The target was a Rho-binding antiterminator from Cyanophyceae, possibly a single domain of the protein: MDDYRLVDCGFHDQLEALSTLRQTCQITYRNVVKESVAEELVEVRTQIIDVYAANKADFLKLSDGTEIRLDRLLSVDGKPICFTQA

The starting binder was a 120-residue nanobody: QVQLQESGGGLVQPGGSLRLSCAASGLSISGNEMSWYRQAPGKERELVATTDDSSGTIQYADSVKGRFTISRDNAKNTVSLQMNSLKPEDTAVYYCNLIHEKNYIEYLYWGQGTQVTVSS

A model of the two together, with the target as the first chain:
């Protein structure tokens, strides 16, 4: 099981606000495919429809049902992901 | 997978011309928005020109109107930027951008960029 890195509370709150407002945002994230050794960078413009916790990790869900673990994010609206200190 | 490859950059004197080309593979450009962006050192990436054949829209940044012409060739799966009357302030890395909508999500693809340098 991959160690999950906690995302900064301010960044997490920003994601929840975007989700609540159904605000279109630009998201860049790493797409890890089960059968692939290569990581794919994906950039989309979409809405976040949910931000939730499961299995000691936080996730977001996109308008098409895509689920992304928050530590796989690179940026949202140009703001880079920020982690808490261990 | 979807790839964009730019070509045509180089060094040119003020007042000169260059033609940039962007070849797409893995996805047809037909019906999709194609754009050119540029980024000079220390500046934000800025939109230069857009062509969207689904809406029939062609738009240019004010700074390039009358000098640059965007065109597309859906049969060759390419988009081009004809750059005339080049100025030193046009010096930048130029990026090709494709936006494809699928299931109400817009997917953005970028090329690696091609350097344009306008210098005497």
């Amino acid at each position: 099981m991959d160690d999950y890195r906690l995302v900064d509370c301010g960044f997490h709150d920003q994601l929840e606000a975007l989700s609540t407002l159904r605000q279109t945002c630009q998201i860049t994230y790493r797409n890890v495919v089960k059968e692939s050794v290569a990581e794919e960078l994906v950039e989309v413009r979409t809405q976040i429809i949910d931000v939730y916790a499961a299995n000691k990790a936080d996730f977001l869900k996109l308008s098409d049902g895509t689920e992304i673990r928050l530590d796989r994010l690179l940026s949202v609206d140009g703001k880079p992901i920020c982690f808490t200190q261990a | 997978q979807v790839q964009l490859q730019e070509s045509g950059g180089g060094l040119v004197q003020p007042g000169g011309s260059l033609r940039l080309s962007c070849a797409a593979s893995g996805l047809s450009i037909s019906g999709n928005e194609m754009s050119w962006y540029r980024q000079a050192p220390g500046k934000e990436r800025e939109l230069v020109a857009t062509t969207d054949d689904s809406s029939g829209t062609i738009q240019y940044a004010d700074s390039v109107k009358g000098r640059f012409t965007i065109s597309r060739d859906n049969a060759k799966n390419t988009v081009s930027l004809q750059m005339n009357s080049l100025k030193p302030e046009d010096t930048a890395v130029y990026y090709c951008n494709l936006i494809h909508e699928k299931n109400y999500i817009e997917y953005l693809y970028w090329g690696q960029g091609t350097q344009v340098t306008v210098s005497s």

The site centered on a target strand running from Val42 to Thr46, together with Leu62 and the loop residues Ser63 and Asp64. Gln26, Tyr29 and Thr66 lay on nearby strands. Residues are numbered sequentially along each chain, without an antibody numbering scheme. All structures were modeled, so every effect on binding described here is a prediction.

The nanobody's CDR3 started out alongside the target strand, with backbone hydrogen bonds from Glu106 to the target's Arg45 and from Leu108 to its Glu43. Glu106 also formed a salt bridge with Arg45. The binder's Ile105 rested against Val44, Thr46, Leu62 and Asp64, its Tyr107 against Val42 and Val44, and its Leu108 against Glu43, Val44 and Arg45. From the framework, Trp110 hydrogen-bonded to Glu43. Each round mutated the working design, the best one up to that point, and was judged against it.

Round 1 combined K102R and I105T, and the pair was predicted to be beneficial. Thr105 kept the packing on the target's Val44, Thr46 and Asp64, gave up Leu62, and added hydrogen bonds to Thr46 and Ser63. Arg102 only grazed Asp64, where lysine had made no steady contact, and the binder's Asn103 and Tyr107 also engaged Asp64. Threonine's hydroxyl plausibly suited this partly polar patch, although the mutations could not be credited separately. Both entered the working design.

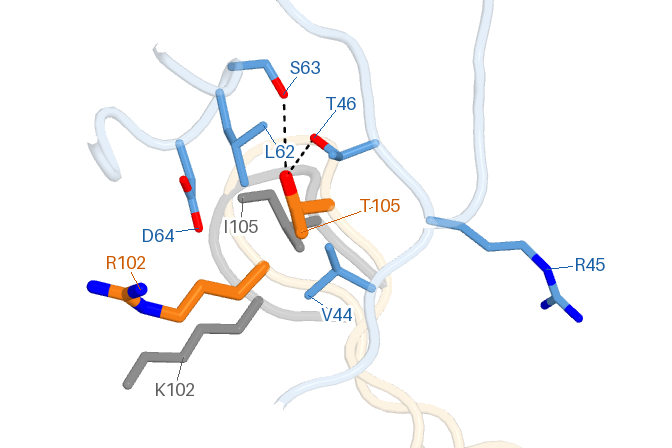
K102R and I105T near the target's Val44, Thr46, Ser63 and Asp64, with old side chains in gray, new ones in orange and target residues in blue. Here and below, any dashes link polar atoms that lie close in one sampled model; only those that persist from model to model count as bonds in the text.

In round 2, Y107L with L108F ranked far lower. The variant could not be placed reliably on the target, leaving no new contacts to inspect. Leucine lacks the hydroxyl that Tyr107 could offer to Asp64, a possible cost, but the paired change left the cause open. Neither mutation was kept.

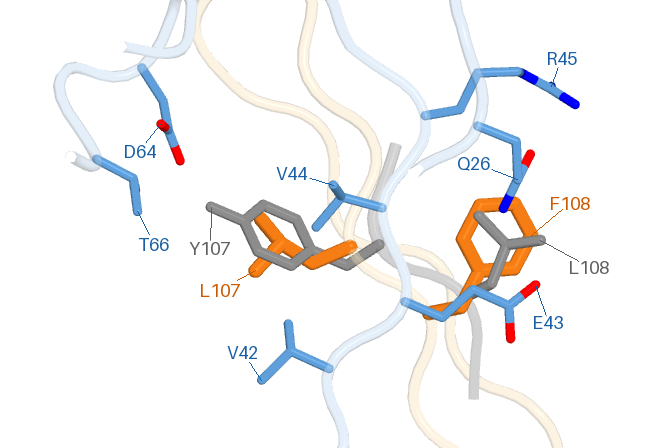
Y107L and L108F beside the target's Val42, Glu43, Val44, Arg45 and Asp64.

T105R, in round 3, was computed to be strongly unfavorable and was discarded. No dependable complex emerged. Thr105 had sat among the target's Val44, Thr46, Ser63 and Asp64, and arginine was probably too long for that space, whatever attraction the nearby aspartate offered.

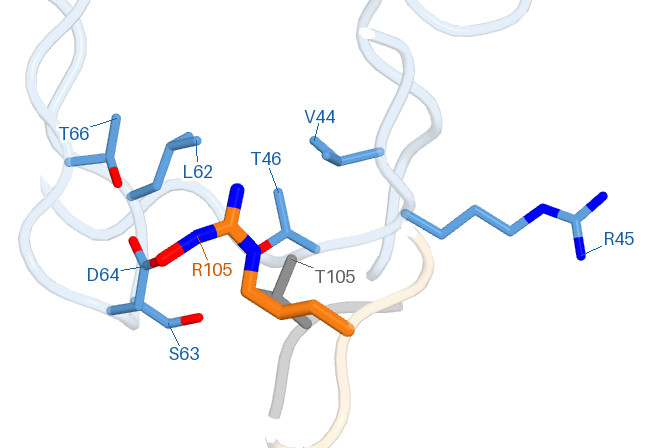
T105R among the target's Val44, Thr46, Leu62, Ser63 and Asp64.

Round 4 paired R102N with Y104W, giving a much poorer predicted binder. Its placement was uncertain, and the old contacts explained little: Arg102 had only brushed the target's Asp64, and Tyr104 its Arg45, Thr46 and Ser63. The larger tryptophan might have hindered the loop's approach, but it was not tested alone. Both were dropped.

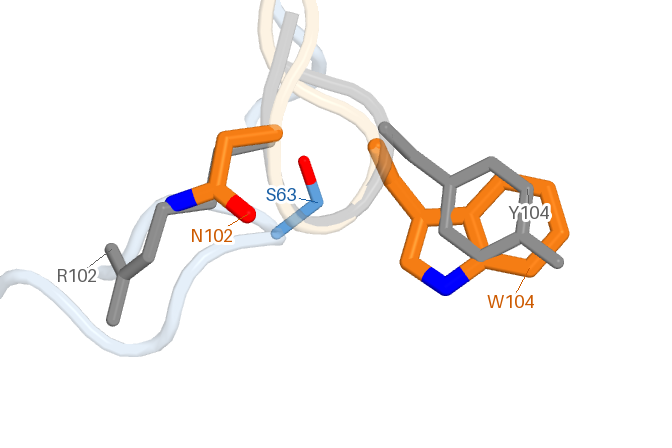
R102N and Y104W, with the target's Ser63.

The mutation in round 5, Y107V, was predicted to be severely deleterious. The model lost a well-defined binding arrangement. Tyrosine had covered the target's Val42 and Val44 while hydrogen-bonding to Asp64, and a short, nonpolar valine presumably could not do both jobs. Tyr107 stayed.

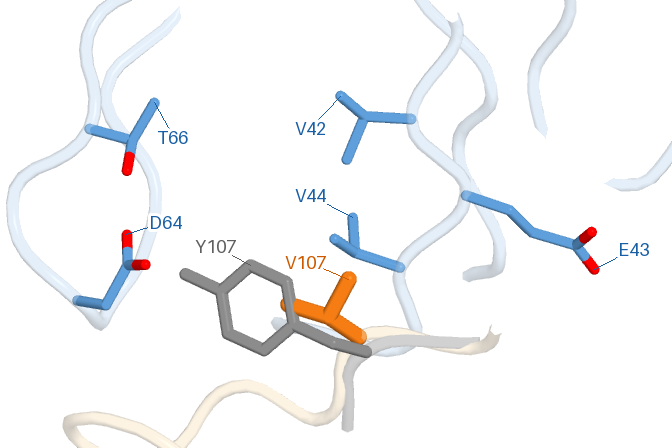
Y107V near the target's Val42, Val44, Asp64 and Thr66.

Round 6 tried T105S, which ranked much lower. Although serine retains a hydroxyl, no credible placement was found. The missing methyl group may have mattered for packing on the target's Val44 and Thr46, or branching at the beta carbon, shared by threonine and the original isoleucine, may have helped hold the backbone extended. Threonine was retained.

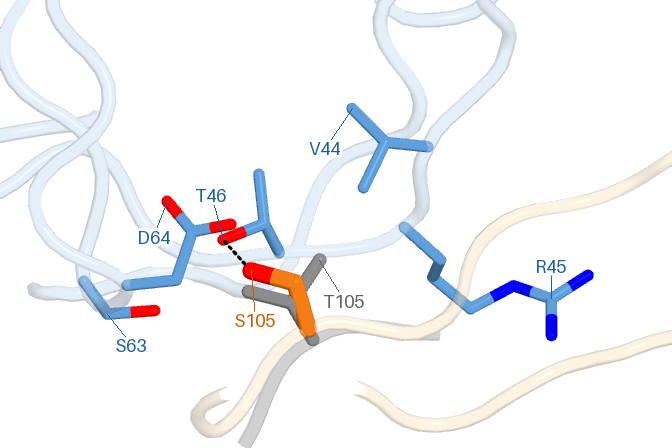
T105S beside the target's Val44, Thr46, Ser63 and Asp64.

L108W in round 7 was computed to be favorable. Trp108 preserved the backbone hydrogen bond and packing with the target's Glu43 and reached Gln26, while losing leucine's contacts with Val44 and Arg45. Elsewhere in the binder, Glu106 traded its salt bridge with Arg45 for packing, and Tyr107 lost contact with Val42. The broad indole may have covered the polar side chains better, though this mixed exchange did not fully explain the gain. Trp108 joined the working design.

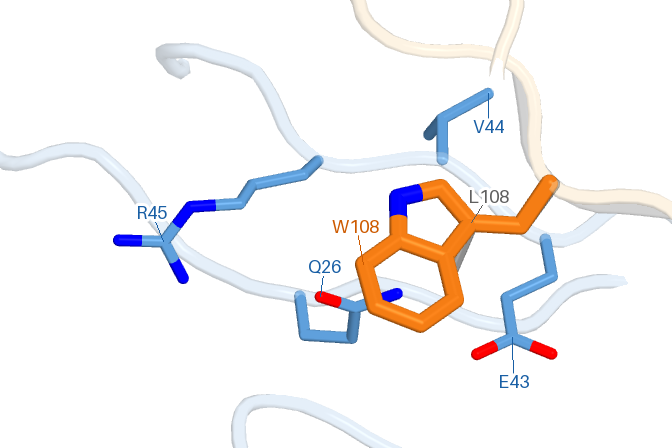
L108W with the target's Gln26, Glu43, Val44 and Arg45.

Round 8 brought T105R together with W108F, and the combination was predicted to be strongly deleterious. It yielded no trustworthy complex. Arginine again displaced the threonine that packed on the target's Val44 and hydrogen-bonded to Thr46. Since T105R had been very costly alone, it could account for this result, which said little about Phe108. Neither was adopted.

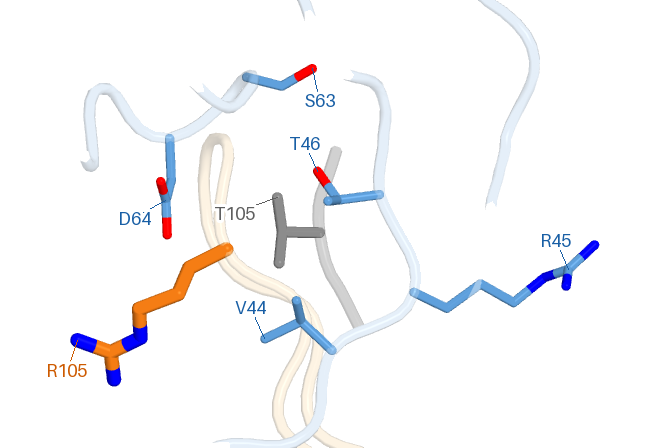
T105R near the target's Val44, Thr46 and Asp64, with the variant laid onto the earlier design's pose.

E101D, in round 9, was predicted to be neutral. Neither glutamate nor aspartate at this CDR3 position made a lasting contact with the target. Shortening the side chain while preserving its charge apparently left the interface undisturbed, and the working design kept Glu101.

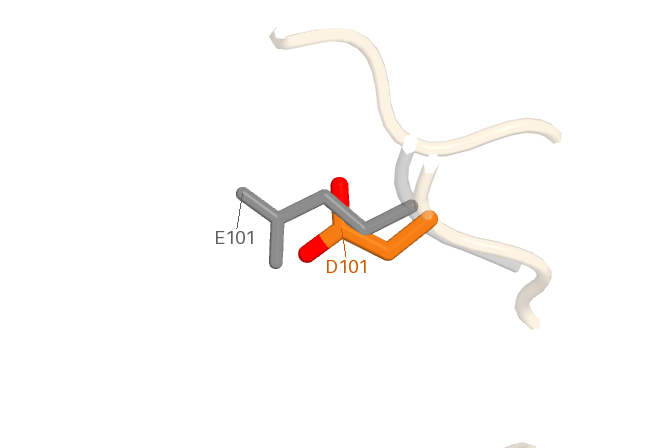
E101D, with no target residue close enough to be drawn.

Round 10 tested Y107L alone and produced a poorer predicted binder. Leu107 still packed on the target's Val44, but the hydrogen bond to Asp64 was gone. This suggested that hydrophobic contact supplied only part of tyrosine's value, the rest coming from its ring or the hydroxyl at its tip. The mutation was rejected.

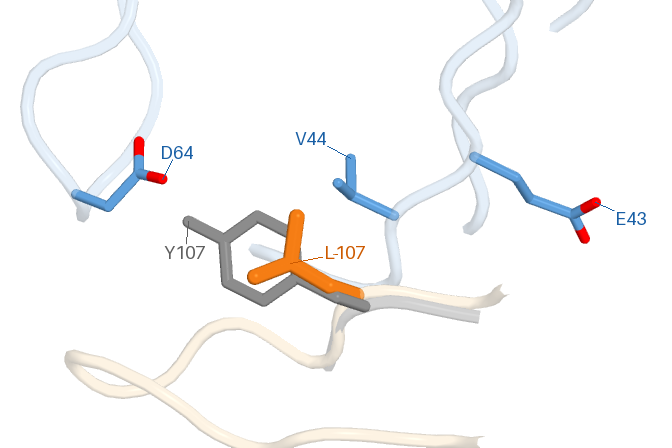
Y107L beside the target's Glu43, Val44 and Asp64.

In round 11, N103D and Y107N together were computed to be highly unfavorable. The binder's position on the target was unresolved. Asn103 had packed on the target's Asp64, so aspartate there risked charge repulsion, while Asn107 lacked tyrosine's reach and its surface for covering Val44. Either could have been responsible, and both were set aside.

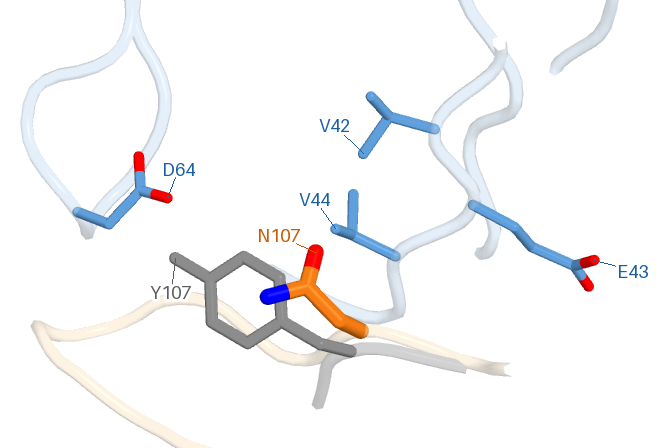
Y107N near the target's Val42, Val44 and Asp64, with the variant laid onto the earlier design's pose.

With Y104F in round 12, the design ranked about level. Phenylalanine made the same glancing contacts as tyrosine with the target's Arg45, Thr46 and Ser63. The hydroxyl at this position therefore seemed to contribute little, and the working design was left as it was.

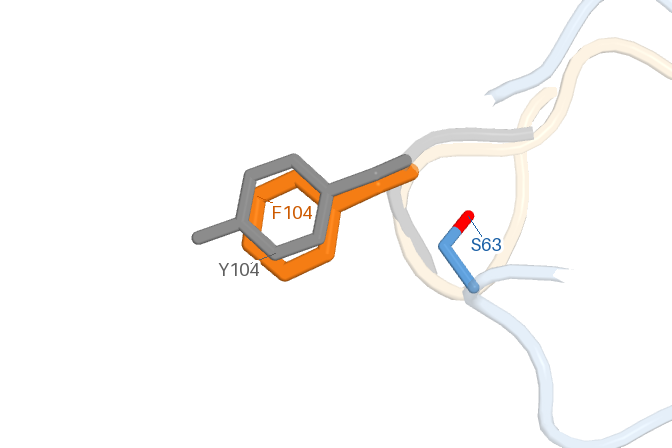
Y104F with the target's Ser63.

Round 13 combined T105H and E106W, which ranked far lower. No reliable binding mode remained. Histidine put a ring where the compact threonine had fitted against the target's Val44 and Thr46, and tryptophan replaced the acidic side chain lying along Arg45. Crowding or the lost charge match could have upset the strand pairing, but their shares were unknown. Neither was carried forward.

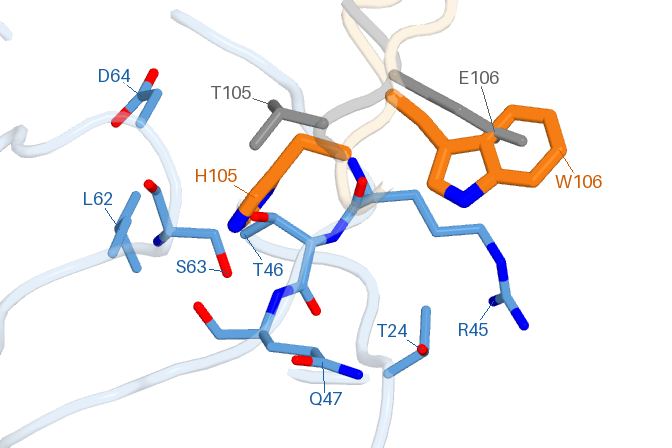
T105H and E106W near the target's Arg45, Thr46, Ser63 and Asp64, with the variant laid onto the earlier design's pose.

Y104G, in round 14, gave a better predicted binder. In place of tyrosine's marginal contacts, Gly104 formed a backbone hydrogen bond to the target's Ser63. The binder's Tyr107 regained Val42 and added a hydrogen bond to Thr66, and Trp108 packed on Arg45. Removing the side chain probably let the loop bend and settle closer, which would explain changes several residues away. Gly104 became part of the working design.

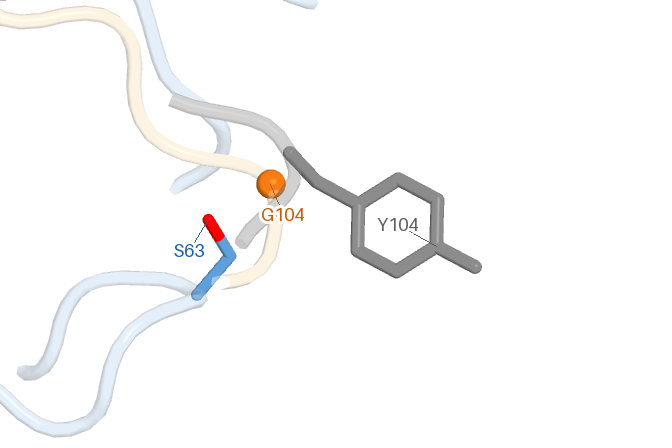
Y104G with the target's Ser63.

Round 15 introduced G104P and W108R, a pair predicted to be severely deleterious. The complex could not be modeled with confidence. Proline restricts the backbone and has no amide hydrogen, so it may have disrupted the turn by the target's Ser63. Arg108 could have paired with Glu43, but would also have faced the positive Arg45. The effects were not separable, and both mutations were dropped.

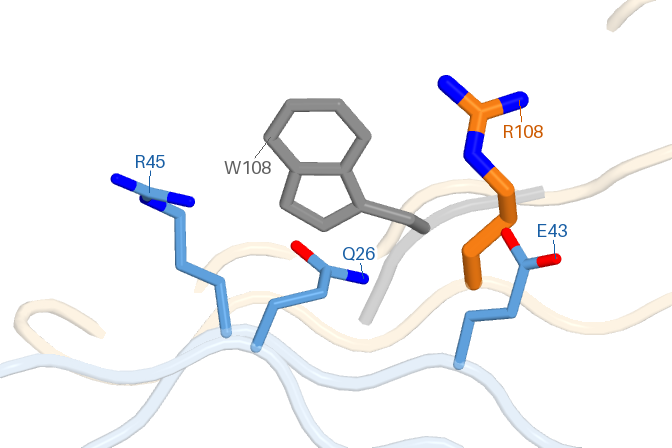
W108R beside the target's Gln26, Glu43 and Arg45.

T105R returned in round 16, now next to Gly104, and was computed to be strongly unfavorable. Again the binder found no settled position. In the working design, Thr105 packed on the target's Val44, Thr46 and Asp64 and hydrogen-bonded to Thr46, Ser63 and the Asp64 backbone. A more flexible neighbor apparently made no room for arginine, so threonine stayed.

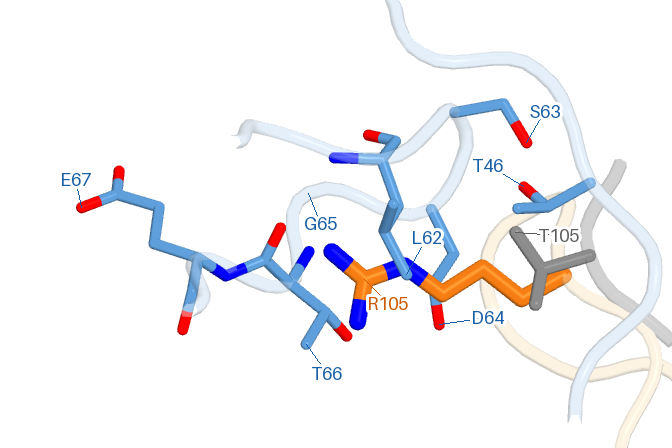
T105R near the target's Thr46, Ser63, Asp64 and Thr66, with the variant laid onto the earlier design's pose.

In round 17, E106I with Y107F made a far poorer predicted binder, and no convincing complex was obtained. Phenylalanine preserved the ring but could not reproduce tyrosine's side-chain hydrogen bonds to the target's Asp64 and Thr66. Isoleucine removed the negative charge beside Arg45. The round could not show which loss mattered more, and neither mutation was kept.

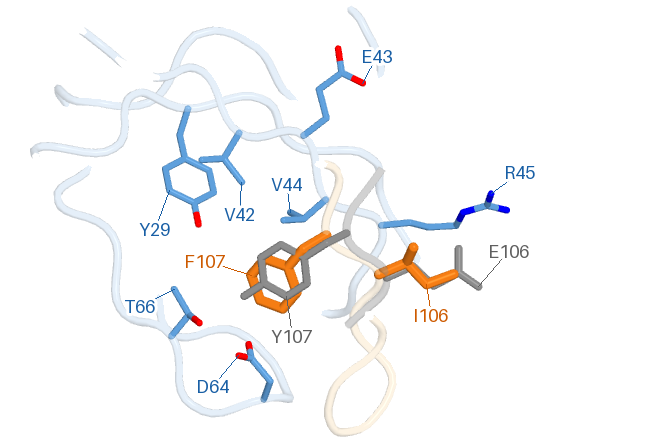
E106I and Y107F with the target's Val42, Val44, Arg45, Asp64 and Thr66.

W108F by itself, in round 18, was predicted to be neutral. Phe108 kept the backbone hydrogen bond to the target's Glu43 and the packing on Glu43 and Arg45, and added Val44. The binder's Glu106 recovered its salt bridge with Arg45. Either aromatic ring seemed adequate, which pointed to the partner mutations as the likelier problems in rounds 2 and 8. Trp108 remained.

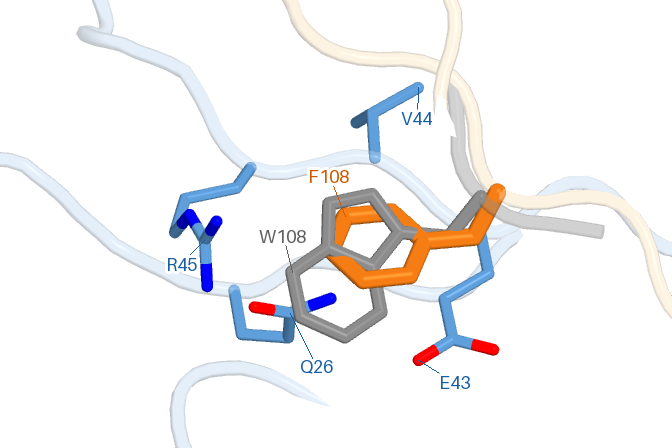
W108F beside the target's Gln26, Glu43, Val44 and Arg45.

Round 19 tested R102N alone, and it ranked about the same. Arg102 had by then formed a salt bridge with the target's Asp64, whereas asparagine made only a fleeting contact. The bridge thus appeared dispensable. This cast suspicion on Y104W in round 4, though the surrounding loop had since changed. Arg102 was retained.

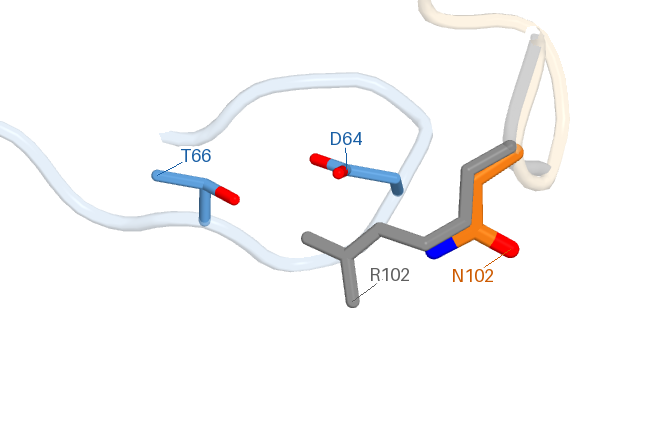
R102N near the target's Asp64 and Thr66.

The best design overall came from round 14 and carried K102R, Y104G, I105T and L108W. It ranked far higher than the starting nanobody, with moderate confidence in its predicted interface. Its sequence was: QVQLQESGGGLVQPGGSLRLSCAASGLSISGNEMSWYRQAPGKERELVATTDDSSGTIQYADSVKGRFTISRDNAKNTVSLQMNSLKPEDTAVYYCNLIHERNGTEYWYWGQGTQVTVSS

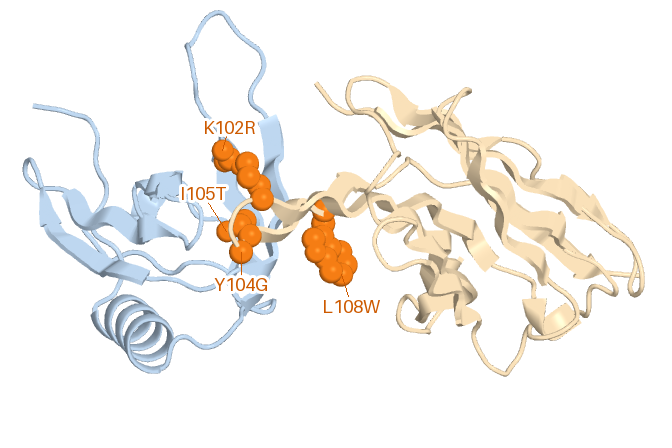
The whole final complex, with the target in pale blue, the binder in pale orange and the side chains that differ from the start as orange spheres.

The predictions favored a CDR3 that paired its backbone with the target's Glu43 and Arg45 while fitting closely against Ser63 and Asp64. Binder positions 105 and 107 were the most demanding. At 105, the preference was for a compact, branched threonine that could pack on Val44 and hydrogen-bond to Thr46 and Ser63. At 107, it was for tyrosine, with a ring over Val42 and Val44 and a hydroxyl to reach Asp64 and Thr66. Glycine was preferred at 104 for a backbone contact with Ser63, and either tryptophan or phenylalanine served at 108, across Glu43 and Arg45.

The binder's Asn103 and Glu106 were changed only in pairs, and its Trp110 never, so their individual importance remained unknown. Positions 101 and 102 tolerated the single substitutions tried. The clearest changes to avoid, on these predictions, were arginine or serine at 105 and valine or leucine at 107. Tryptophan or proline at 104, histidine at 105 and arginine at 108 also warranted caution, though each appeared only alongside another mutation.